# Edits to a minibinder against a Bacteroidota nucleotidyltransferase domain

The binder covers a largely helical surface of the target, where aromatic and aliphatic side chains lie among polar ones and a loop borders one end. The target is a putative nucleotidyltransferase substrate binding domain-containing protein from Bacteroidota, possibly just one domain of it, and the binder has 76 residues. All structures and outcomes here are computed, and none comes from an experiment.

Target sequence: MNELQDFLDEELKNPMEKFFVFIAKNALQYNPPLTFFNNIRTQTLGKSEVFDIKNAMTPVVDLVRVYALQNRIFKLNTGERLKALQEKGVFSETQFHELMQSYYYLMSLRLKNQASQVIHEKIKPNNYIELKNLTRIEQVTLKEIFKTIENFQAGIKMRFTNNLLG

Starting binder: DDDDDDDEEELKEAYRNVLEAAKKGASPLEFYKAALKLIEAAEKYYSHNPSASSDFPSPPPFSISELKFLIKFLNQ

Here is the predicted structure of the unmutated complex.
């Protein structure tokens, strides 16, 4: 048990540049569904305009993982990682709350949508959310969350993938 | 049809309880307690499909440990 922890500590004290670049690129692979004009980007599925909420949730999980591993935090769930990052001073109190609020709002929206799919639409739950099923307030909240995630992704990009050229 | 129906009905009821919590404006704590029960019911249901569960594609979006942490966070 402690041997694995000691091995991970040793490997991460001498950061492998290729490893962290790979993880950072993976965290930038999916972008929240925003258009250039800060509207929710949708795709057509049948007759519905939908977006895949996992495209916003995955970046949160992945960016938190990059920071957690860089700071030798070996907790596995995203909430615990976020708390530990805030306790180490890696994230400010404001950054911690913005990411936690974003994460659990996305989780609640996904759950509510999936529950509606099962109960009302009588289909197997998936990650697609129909834009028309969101209130105006929900859409505004999502746009702000997506912008927040993009800002954190920009921080990852500057830290790990643009460090040689500034 | 027999045992699968019981597990599926339990899962549908858990989904229904999440919707009821959301509709009535339950506190975030009450909502995430319903969500935890939903994830537990989903894990029970999917455990009965071991061939599909060998690589368990796209499980529910959050783990039991993450929901328990979120519930603890909301209790503060």
């Amino acid at each position: 048990m402690n041997e694995l922890q000691d091995f991970l500590d040793e490997e991460l004290k001498n950061p492998m540049e290729k490893f962290f670049v790979f993880i950072a690129k993976n965290a930038l692979q999916y972008n929240p569904p925003l258009t250039f004009f800060n509207n929710i980007r949708t795709q057509t599925l049948g007759k519905s305009e939908v977006f895949d909420i996992k495209n916003a949730m995955t970046p949160v999980v992945d960016l938190v993982r990059v920071y957690a591993l860089q700071n030798r935090i070996f907790k596995l769930n995203t909430g615990e990682r976020l708390k530990a990052l805030q306790e180490k001073g890696v994230f400010s109190e404001t950054q911690f709350h913005e990411l936690m609020q974003s994460y659990y709002y996305l989780m609640s929206l996904r759950l509510k949508n999936q529950a509606s799919q099962v109960i009302h639409e009588k289909i197997k739950p998936n990650n697609y959310i129909e834009l028309k099923n969101l209130t105006r307030i929900e859409q505004v909240t999502l746009k702000e969350i997506f912008k927040t995630i993009e800002n954190f992704q920009a921080g990852i990009k500057m830290r790990f993938t643009n460090n040689l050229l500034g | 049809d027999d045992d699968d129906d019981d597990d599926e009905e339990e899962l549908k009821e858990a989904y229904r309880n999440v919707l009821e919590a959301a509709k009535k404006g339950a506190s975030p704590l009450e909502f995430y307690k319903a969500a935890l029960k939903l994830i537990e019911a989903a894990e029970k249901y999917y455990s009965h499909n071991p061939s599909a569960s060998s690589d368990f594609p796209s499980p529910p979006p959050f783990s039991i440990s993450e929901l328990k942490f979120l519930i603890k966070f909301l209790n503060q």

In the starting model, binder helix 1 lies along target residues K112 to H120, and helix 2 meets Y104, S108 and L111. A binder loop crosses target M107, R110 and L111, while helix 4 spans the region from N77 to Y104. Each variant is built on the current lead, initially the starting binder, and compared with it. Edits always name binder residues.

1. F31Y+E66Q. Binder F31 rests against target S108 and L111, while E66 touches target N77 and hydrogen-bonds to Y103 and the T78 backbone. Benchmarked against the current lead, the variant ranks lower for predicted binding and is set aside. Its placement on the target is too uncertain to read new contacts. The added hydroxyl or the lost charge could be responsible.

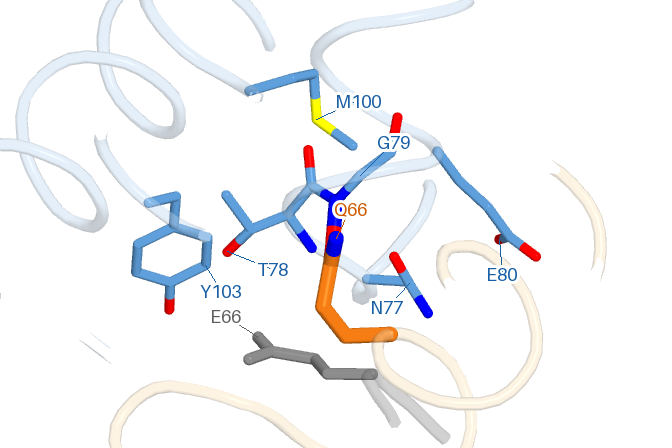
E66Q near target N77, T78 and Y103, with the old side chain gray, the new one orange and target residues blue. Each close-up shows one of several predicted models, with close polar atoms joined by dashes; the description keeps to bonds found in a majority of the models.

2. R16P+F69Y+F73M. Binder R16 lies against target I119, F69 covers G79, E80 and M100, and F73 meets F96, H97 and M100. The computed effect on binding is unfavorable, so none is kept. No reliable complex emerges. Proline lacks the backbone NH that a helix needs, which makes R16P a suspect, though the other edits may contribute.

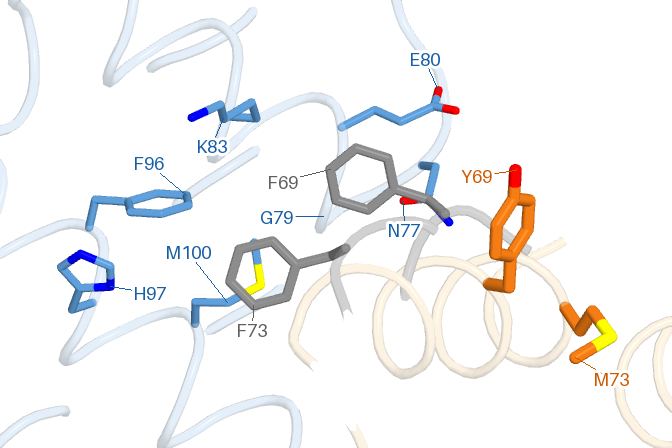
F69Y and F73M beside target G79, E80, F96, H97 and M100.

3. L19M+Y32T+E66P. Binder L19 nestles among target A115, S116, I119 and H120. Y32 lies against target Y104 and S108 with backbone hydrogen bonds there, and E66 bonds to T78 and Y103. Applied together, the edits yield a looser predicted binder and are dropped. With the docking unresolved, I can only suggest that losing a ring and putting proline in helix 4 are both costly.

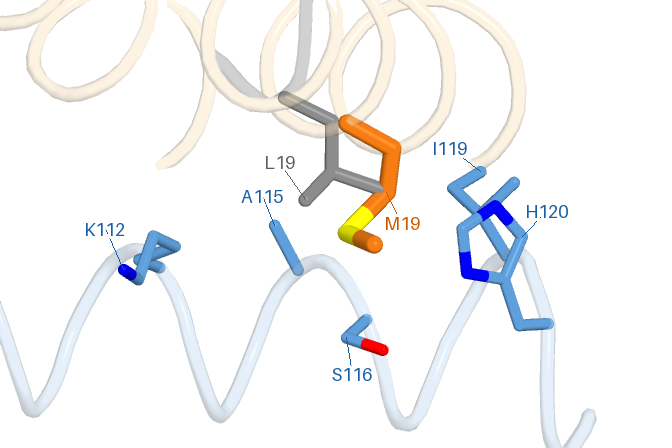
L19M, laid onto the current lead's pose, with target A115, S116, I119 and H120.

4. L38F. The binder's leucine, in helix 2, only grazes target L111. The edit appears to impair predicted binding, and leucine stays. The variant has no dependable pose, and so slight a contact does not explain the loss. Perhaps the ring disturbs the binder's own packing.

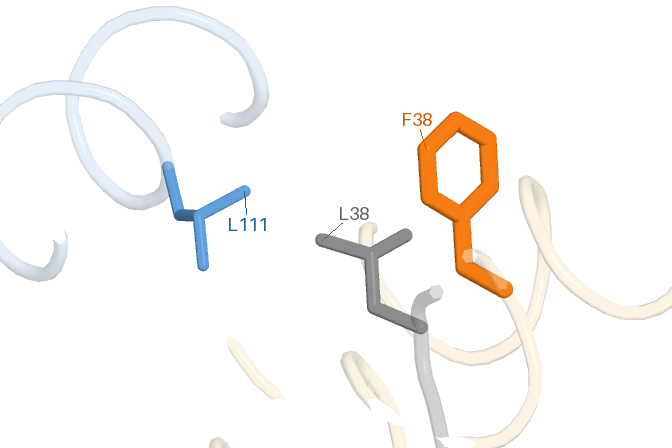
L38F beside target L111.

5. V18L+P59F+F62K. Binder V18 sits against target A115, P59 brushes R110, and F62 lies on M107 and L111. With these edits in place, the binder is predicted to underperform the current lead, which stands. No new contacts can be trusted. Lysine seems a poor replacement for a ring on a greasy patch, but its effect cannot be separated from the others.

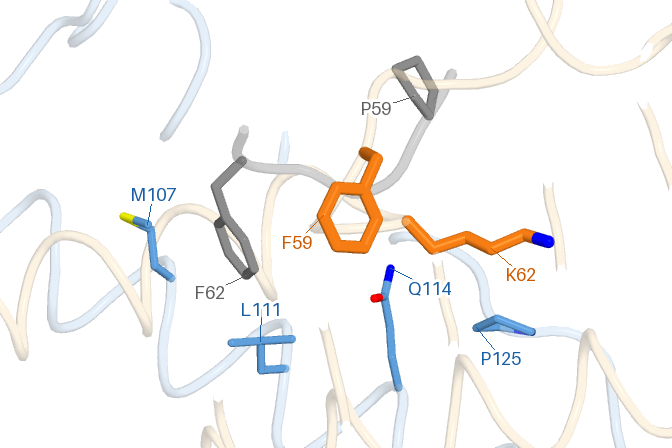
P59F and F62K, overlaid on the current lead's pose, near target M107, L111, Q114 and P125.

6. Y15F+R16Q+E66H. Binder Y15 spreads over target Q114, A115, V118 and I119, R16 also meets I119, and E66 makes its polar contacts with T78 and Y103. The variant ranks below the current lead in predicted binding and is discarded. The model cannot place it with confidence. Histidine may not reproduce the glutamate's hydrogen bonds, although helix 1 has changed too.

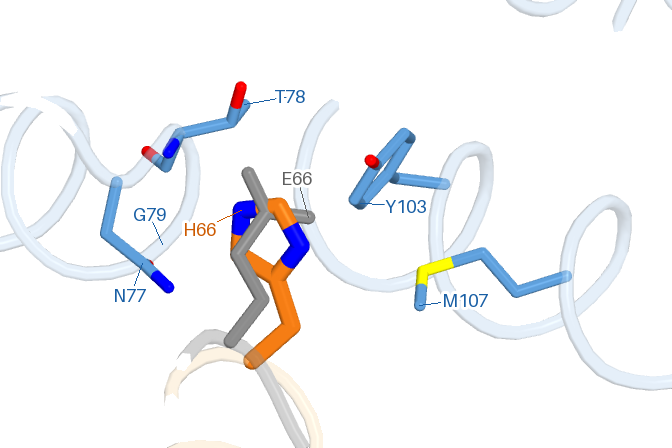
E66H among target N77, T78, G79 and Y103.

7. V18W. The binder's valine faces target A115 from helix 1. The modelled effect on binding is unfavorable, and valine is retained. The binding mode is uncertain, but a plausible reading is that an indole is too bulky where the helices approach closely. That would also fit the variant containing V18L.

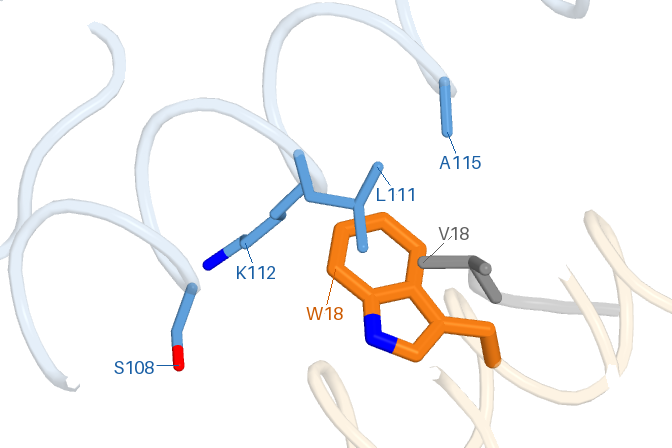
V18W near target S108, L111, K112 and A115.

8. E66R+F69M. Binder E66 hydrogen-bonds to target T78 and Y103, and a helical turn away F69 covers G79, E80 and M100. The pair yields a weaker predicted binder and goes no further. Without a credible pose, the charge reversal and the loss of the ring remain equally possible causes.

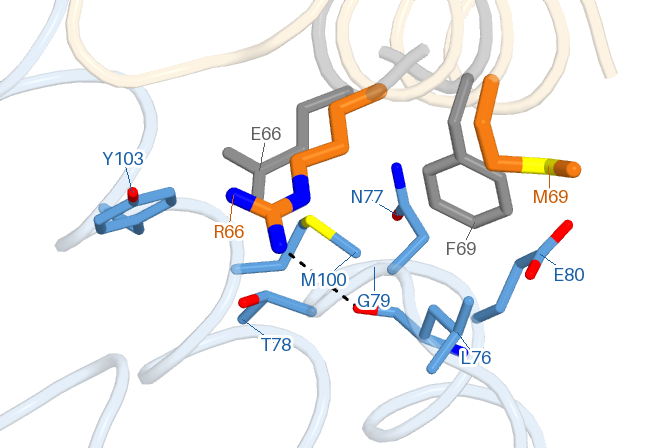
E66R and F69M with target N77, T78, G79, E80, M100 and Y103.

9. S58T+F62Q+F69L. Binder S58 barely reaches target K54, F62 contacts M107 and L111, and F69 contacts G79, E80 and M100. The edits appear to weaken modelled binding and are not adopted. The complex is poorly defined. As with F62K, a polar side chain replaces a ring on hydrophobic target residues, a possible cause that is again not isolated.

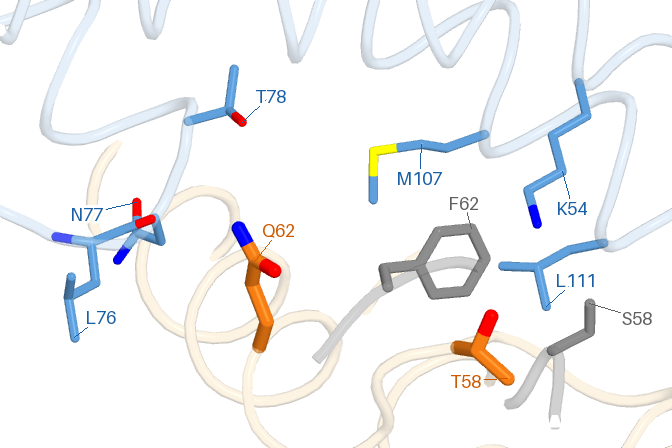
F62Q and S58T, superposed on the current lead's pose, near target K54, N77, M107 and L111.

10. V18W+F69M. Binder V18 touches target A115, and F69 lies over G79, E80 and M100. With both replaced, the binder is expected to bind less well than the current lead, which remains. It finds no convincing placement. V18W is unfavorable alone, so this says little about methionine at 69.

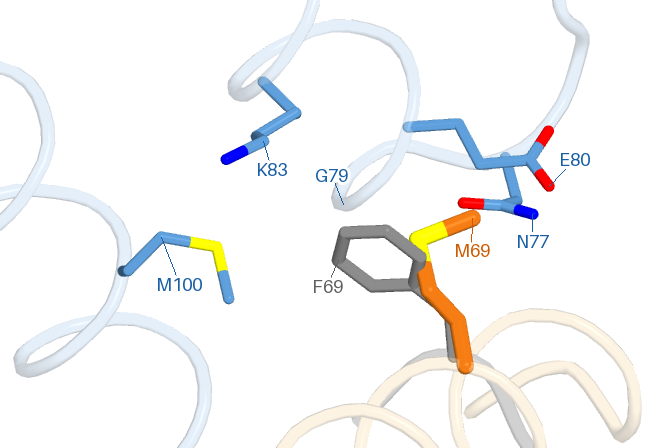
F69M, laid onto the current lead's pose, beside target G79, E80, K83 and M100.

11. F31Y+A35G+S65L. Binder F31 contacts target S108 and L111, while A35 and S65 only skim L111 and N77, respectively. Against the current lead, predicted binding ranks lower, and the edits are left behind. No pose is firm enough to interpret. The hydroxyl may be awkward beside target L111, or glycine may loosen helix 2.

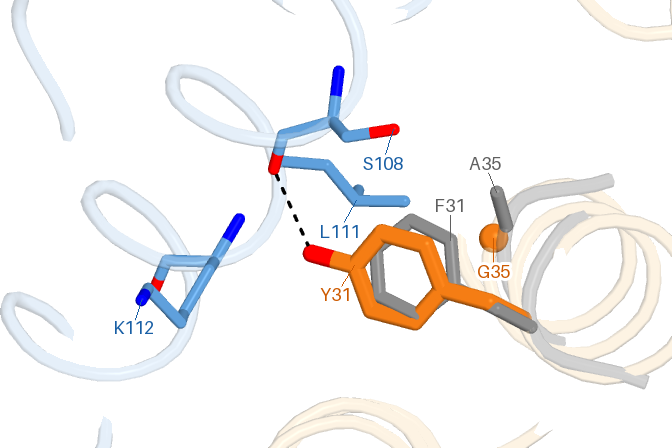
F31Y and A35G facing target S108, L111 and K112.

12. L19M. The binder's leucine fits among target A115, S116, I119 and H120. The predicted effect on binding is unfavorable, so leucine is kept. The variant's contacts cannot be established. Methionine is similarly hydrophobic but unbranched and more flexible, so I suspect this site prefers leucine's compact shape.

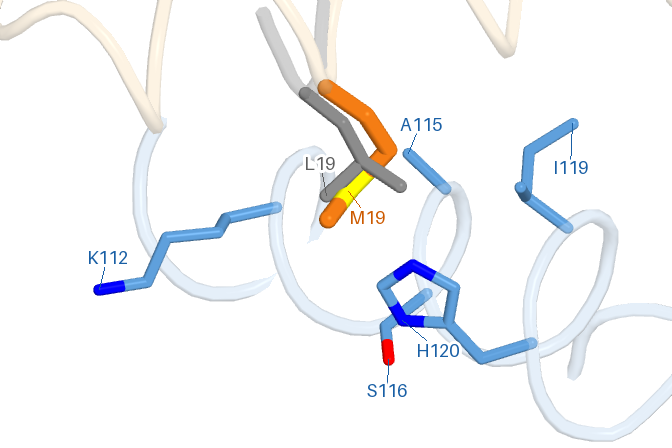
L19M among target K112, A115, S116, I119 and H120.

13. F56Y+F73Y+N75S. Binder F73 sits on target F96, H97 and M100, whereas F56 and N75 make no consistent target contact. These edits yield a much tighter predicted binder, which becomes the current lead. Y73 keeps the old contacts, reaches target Y104 and hydrogen-bonds to H97. Y56 now meets target P125, and S75 still has no steady partner. Tyrosine plausibly suits position 73 because its ring covers hydrophobic surface while its hydroxyl finds a polar neighbor, but the gain belongs to the edits as a set.

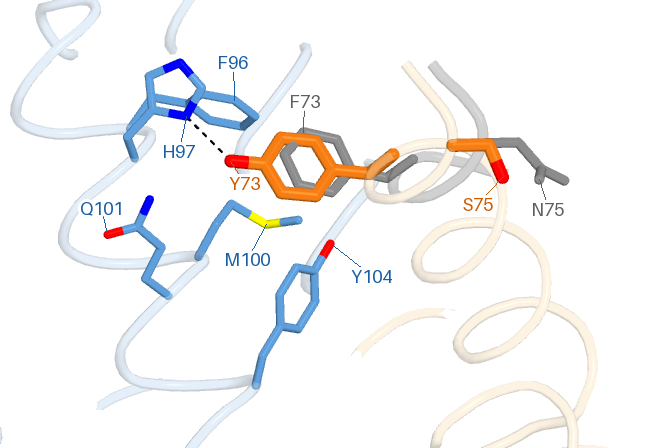
F73Y and N75S with target F96, H97, M100, Q101 and Y104.

14. Y32F. In the current lead, binder Y32 lies against target Y104, M107 and S108, with backbone hydrogen bonds at Y104 and S108. The edit appears to improve predicted binding and is carried forward. F32 keeps the same packing partners without the hydrogen bonds. Elsewhere, binder F62 gains target R110, and Y15 loses Q114. The ring seems to be what matters here, and the hydroxyl's bonds may not have repaid the cost of removing it from water.

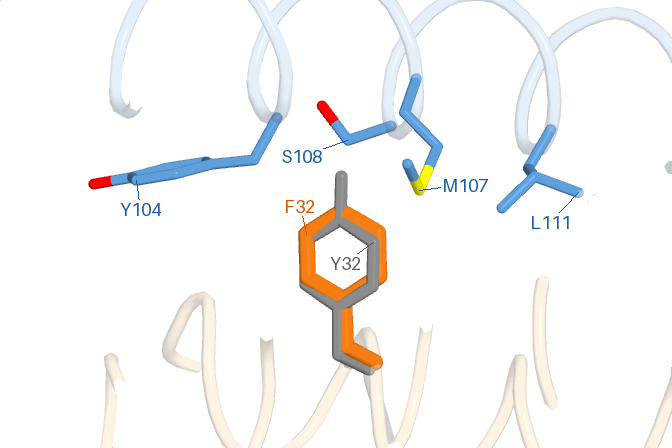
Y32F against target Y104, M107, S108 and L111.

15. K12L+L70V. Binder K12 just brushes target I119, and L70 rests on Y104 and M107. With both edits in place, the binder is predicted to outperform the current lead and replaces it. L12 lightly touches target V118 and I119, and V70 keeps leucine's partners. The clearer changes are elsewhere: the binder's S54 backbone hydrogen-bonds to target K124, while Y56 bonds to the V118 backbone and contacts K122. Binder P57 loses target P125, and E66 loses its packing against Y103. The binder may have settled slightly differently, though neither edit can be credited alone.

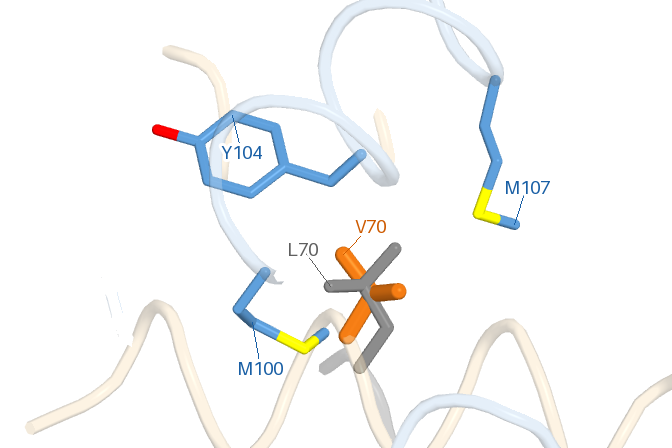
L70V next to target M100, Y104 and M107.

16. F69R. Binder F69 now covers target G79, E80, K83 and M100. Benchmarked against the current lead, the variant ranks about equally for predicted binding, and phenylalanine stays. R69 retains target G79, E80 and K83 but loses M100. Arginine's long stem and flat head can probably stand in for much of the ring at this partly polar site. No salt bridge to target E80 is evident.

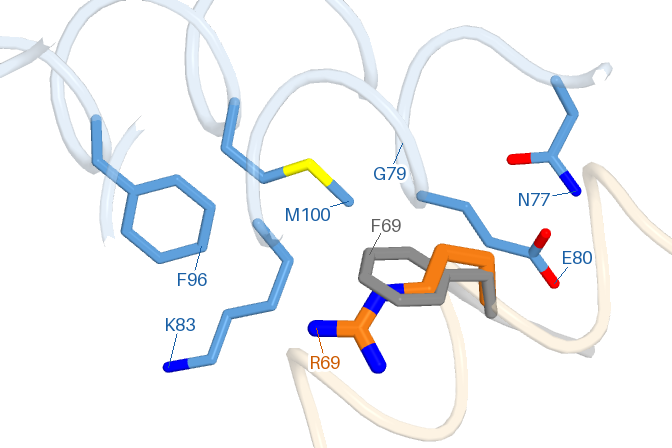
F69R near target G79, E80, K83 and M100.

17. F31Q+S54W+E66V. Binder F31 contacts target S108 and L111, the S54 backbone bonds to K124, and E66 touches N77 and bonds to Y103. The computed effect on binding is unfavorable, and the current lead is unchanged. Neither Q31 nor W54 holds a steady target contact. V66 lies against target N77, Y103 and M107 but cannot make the side-chain hydrogen bond. Binder Y56 also lets go of target V118 and K122. The new hydrophobic contacts probably fail to offset these scattered losses.

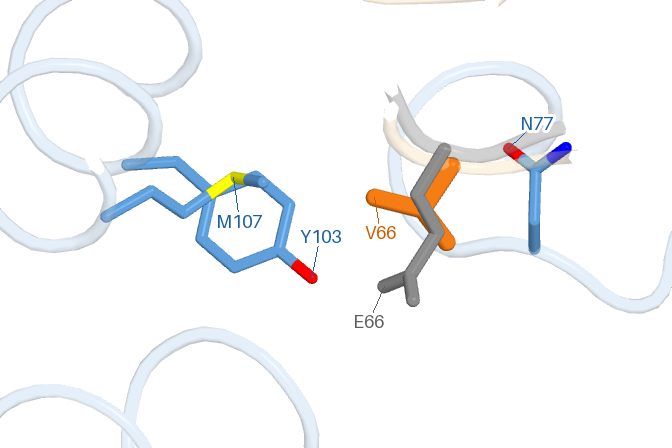
E66V beside target N77, Y103 and M107.

18. F69N+V70M+Y73H. Binder F69 covers target G79, E80, K83 and M100, and V70 meets Y104 and M107. Y73 spans target F96, H97, M100, Q101 and Y104, hydrogen-bonding to H97 and Q101. The edits yield a far looser predicted binder and are rejected. N69 bonds to target N77 and touches E80, M70 trades M107 for M100, and H73 retains only F96. Binder Y56 gains target P125 but loses K122, I123 and its bond to V118. The shrunken footprint at 73 is a likely contributor, though all these changes come together.

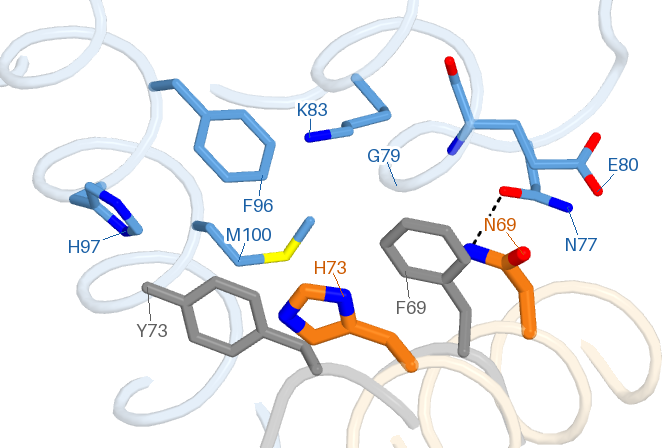
Y73H and F69N with target N77, E80, F96, H97 and M100.

The best design overall is variant 15, which carries K12L+Y32F+F56Y+L70V+F73Y+N75S. Its predicted binding is far better than the starting binder's, and its interface is modelled with confidence.

Final binder: DDDDDDDEEELLEAYRNVLEAAKKGASPLEFFKAALKLIEAAEKYYSHNPSASSDYPSPPPFSISELKFVIKYLSQ

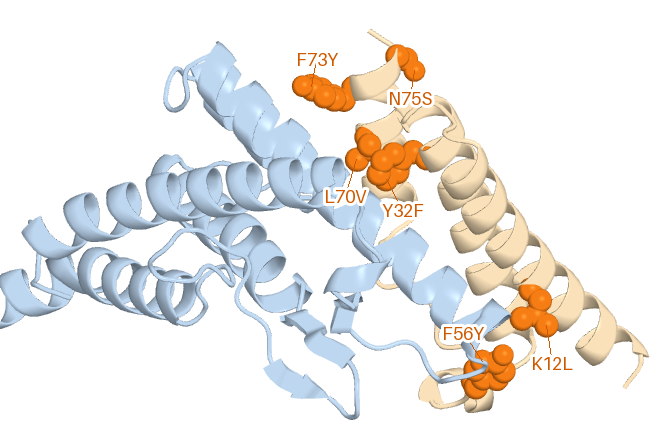
The whole final complex, with the target pale blue, the binder pale orange and the side chains that differ from the start as orange spheres.

The predictions favor hydrophobic cover along the target's helical face. Binder F31, F32, F62 and V70 supply it over target Y104, M107, S108 and L111, and at 32 phenylalanine is preferred to tyrosine. Along target A115 to H120, the favored arrangement keeps binder Y15, a small valine at 18 and a branched leucine at 19.

Toward the ends of the site, the predictions favor side chains that both pack and hydrogen-bond. Binder Y73 does so at target H97 and Q101, and Y56 at V118 and the adjoining loop, although these tyrosines arrive together and their separate worth is unknown. Binder E66, bonded to target Y103, is replaced only in variants that fare worse, always alongside other edits. Position 69 accepts phenylalanine or arginine about equally.

The single edits argue against tryptophan at binder position 18, methionine at 19 and phenylalanine at 38, at least in the starting design. More tentatively, the combined edits argue against helical prolines, polar replacements at 31 or 62, and giving up the tyrosine at 73.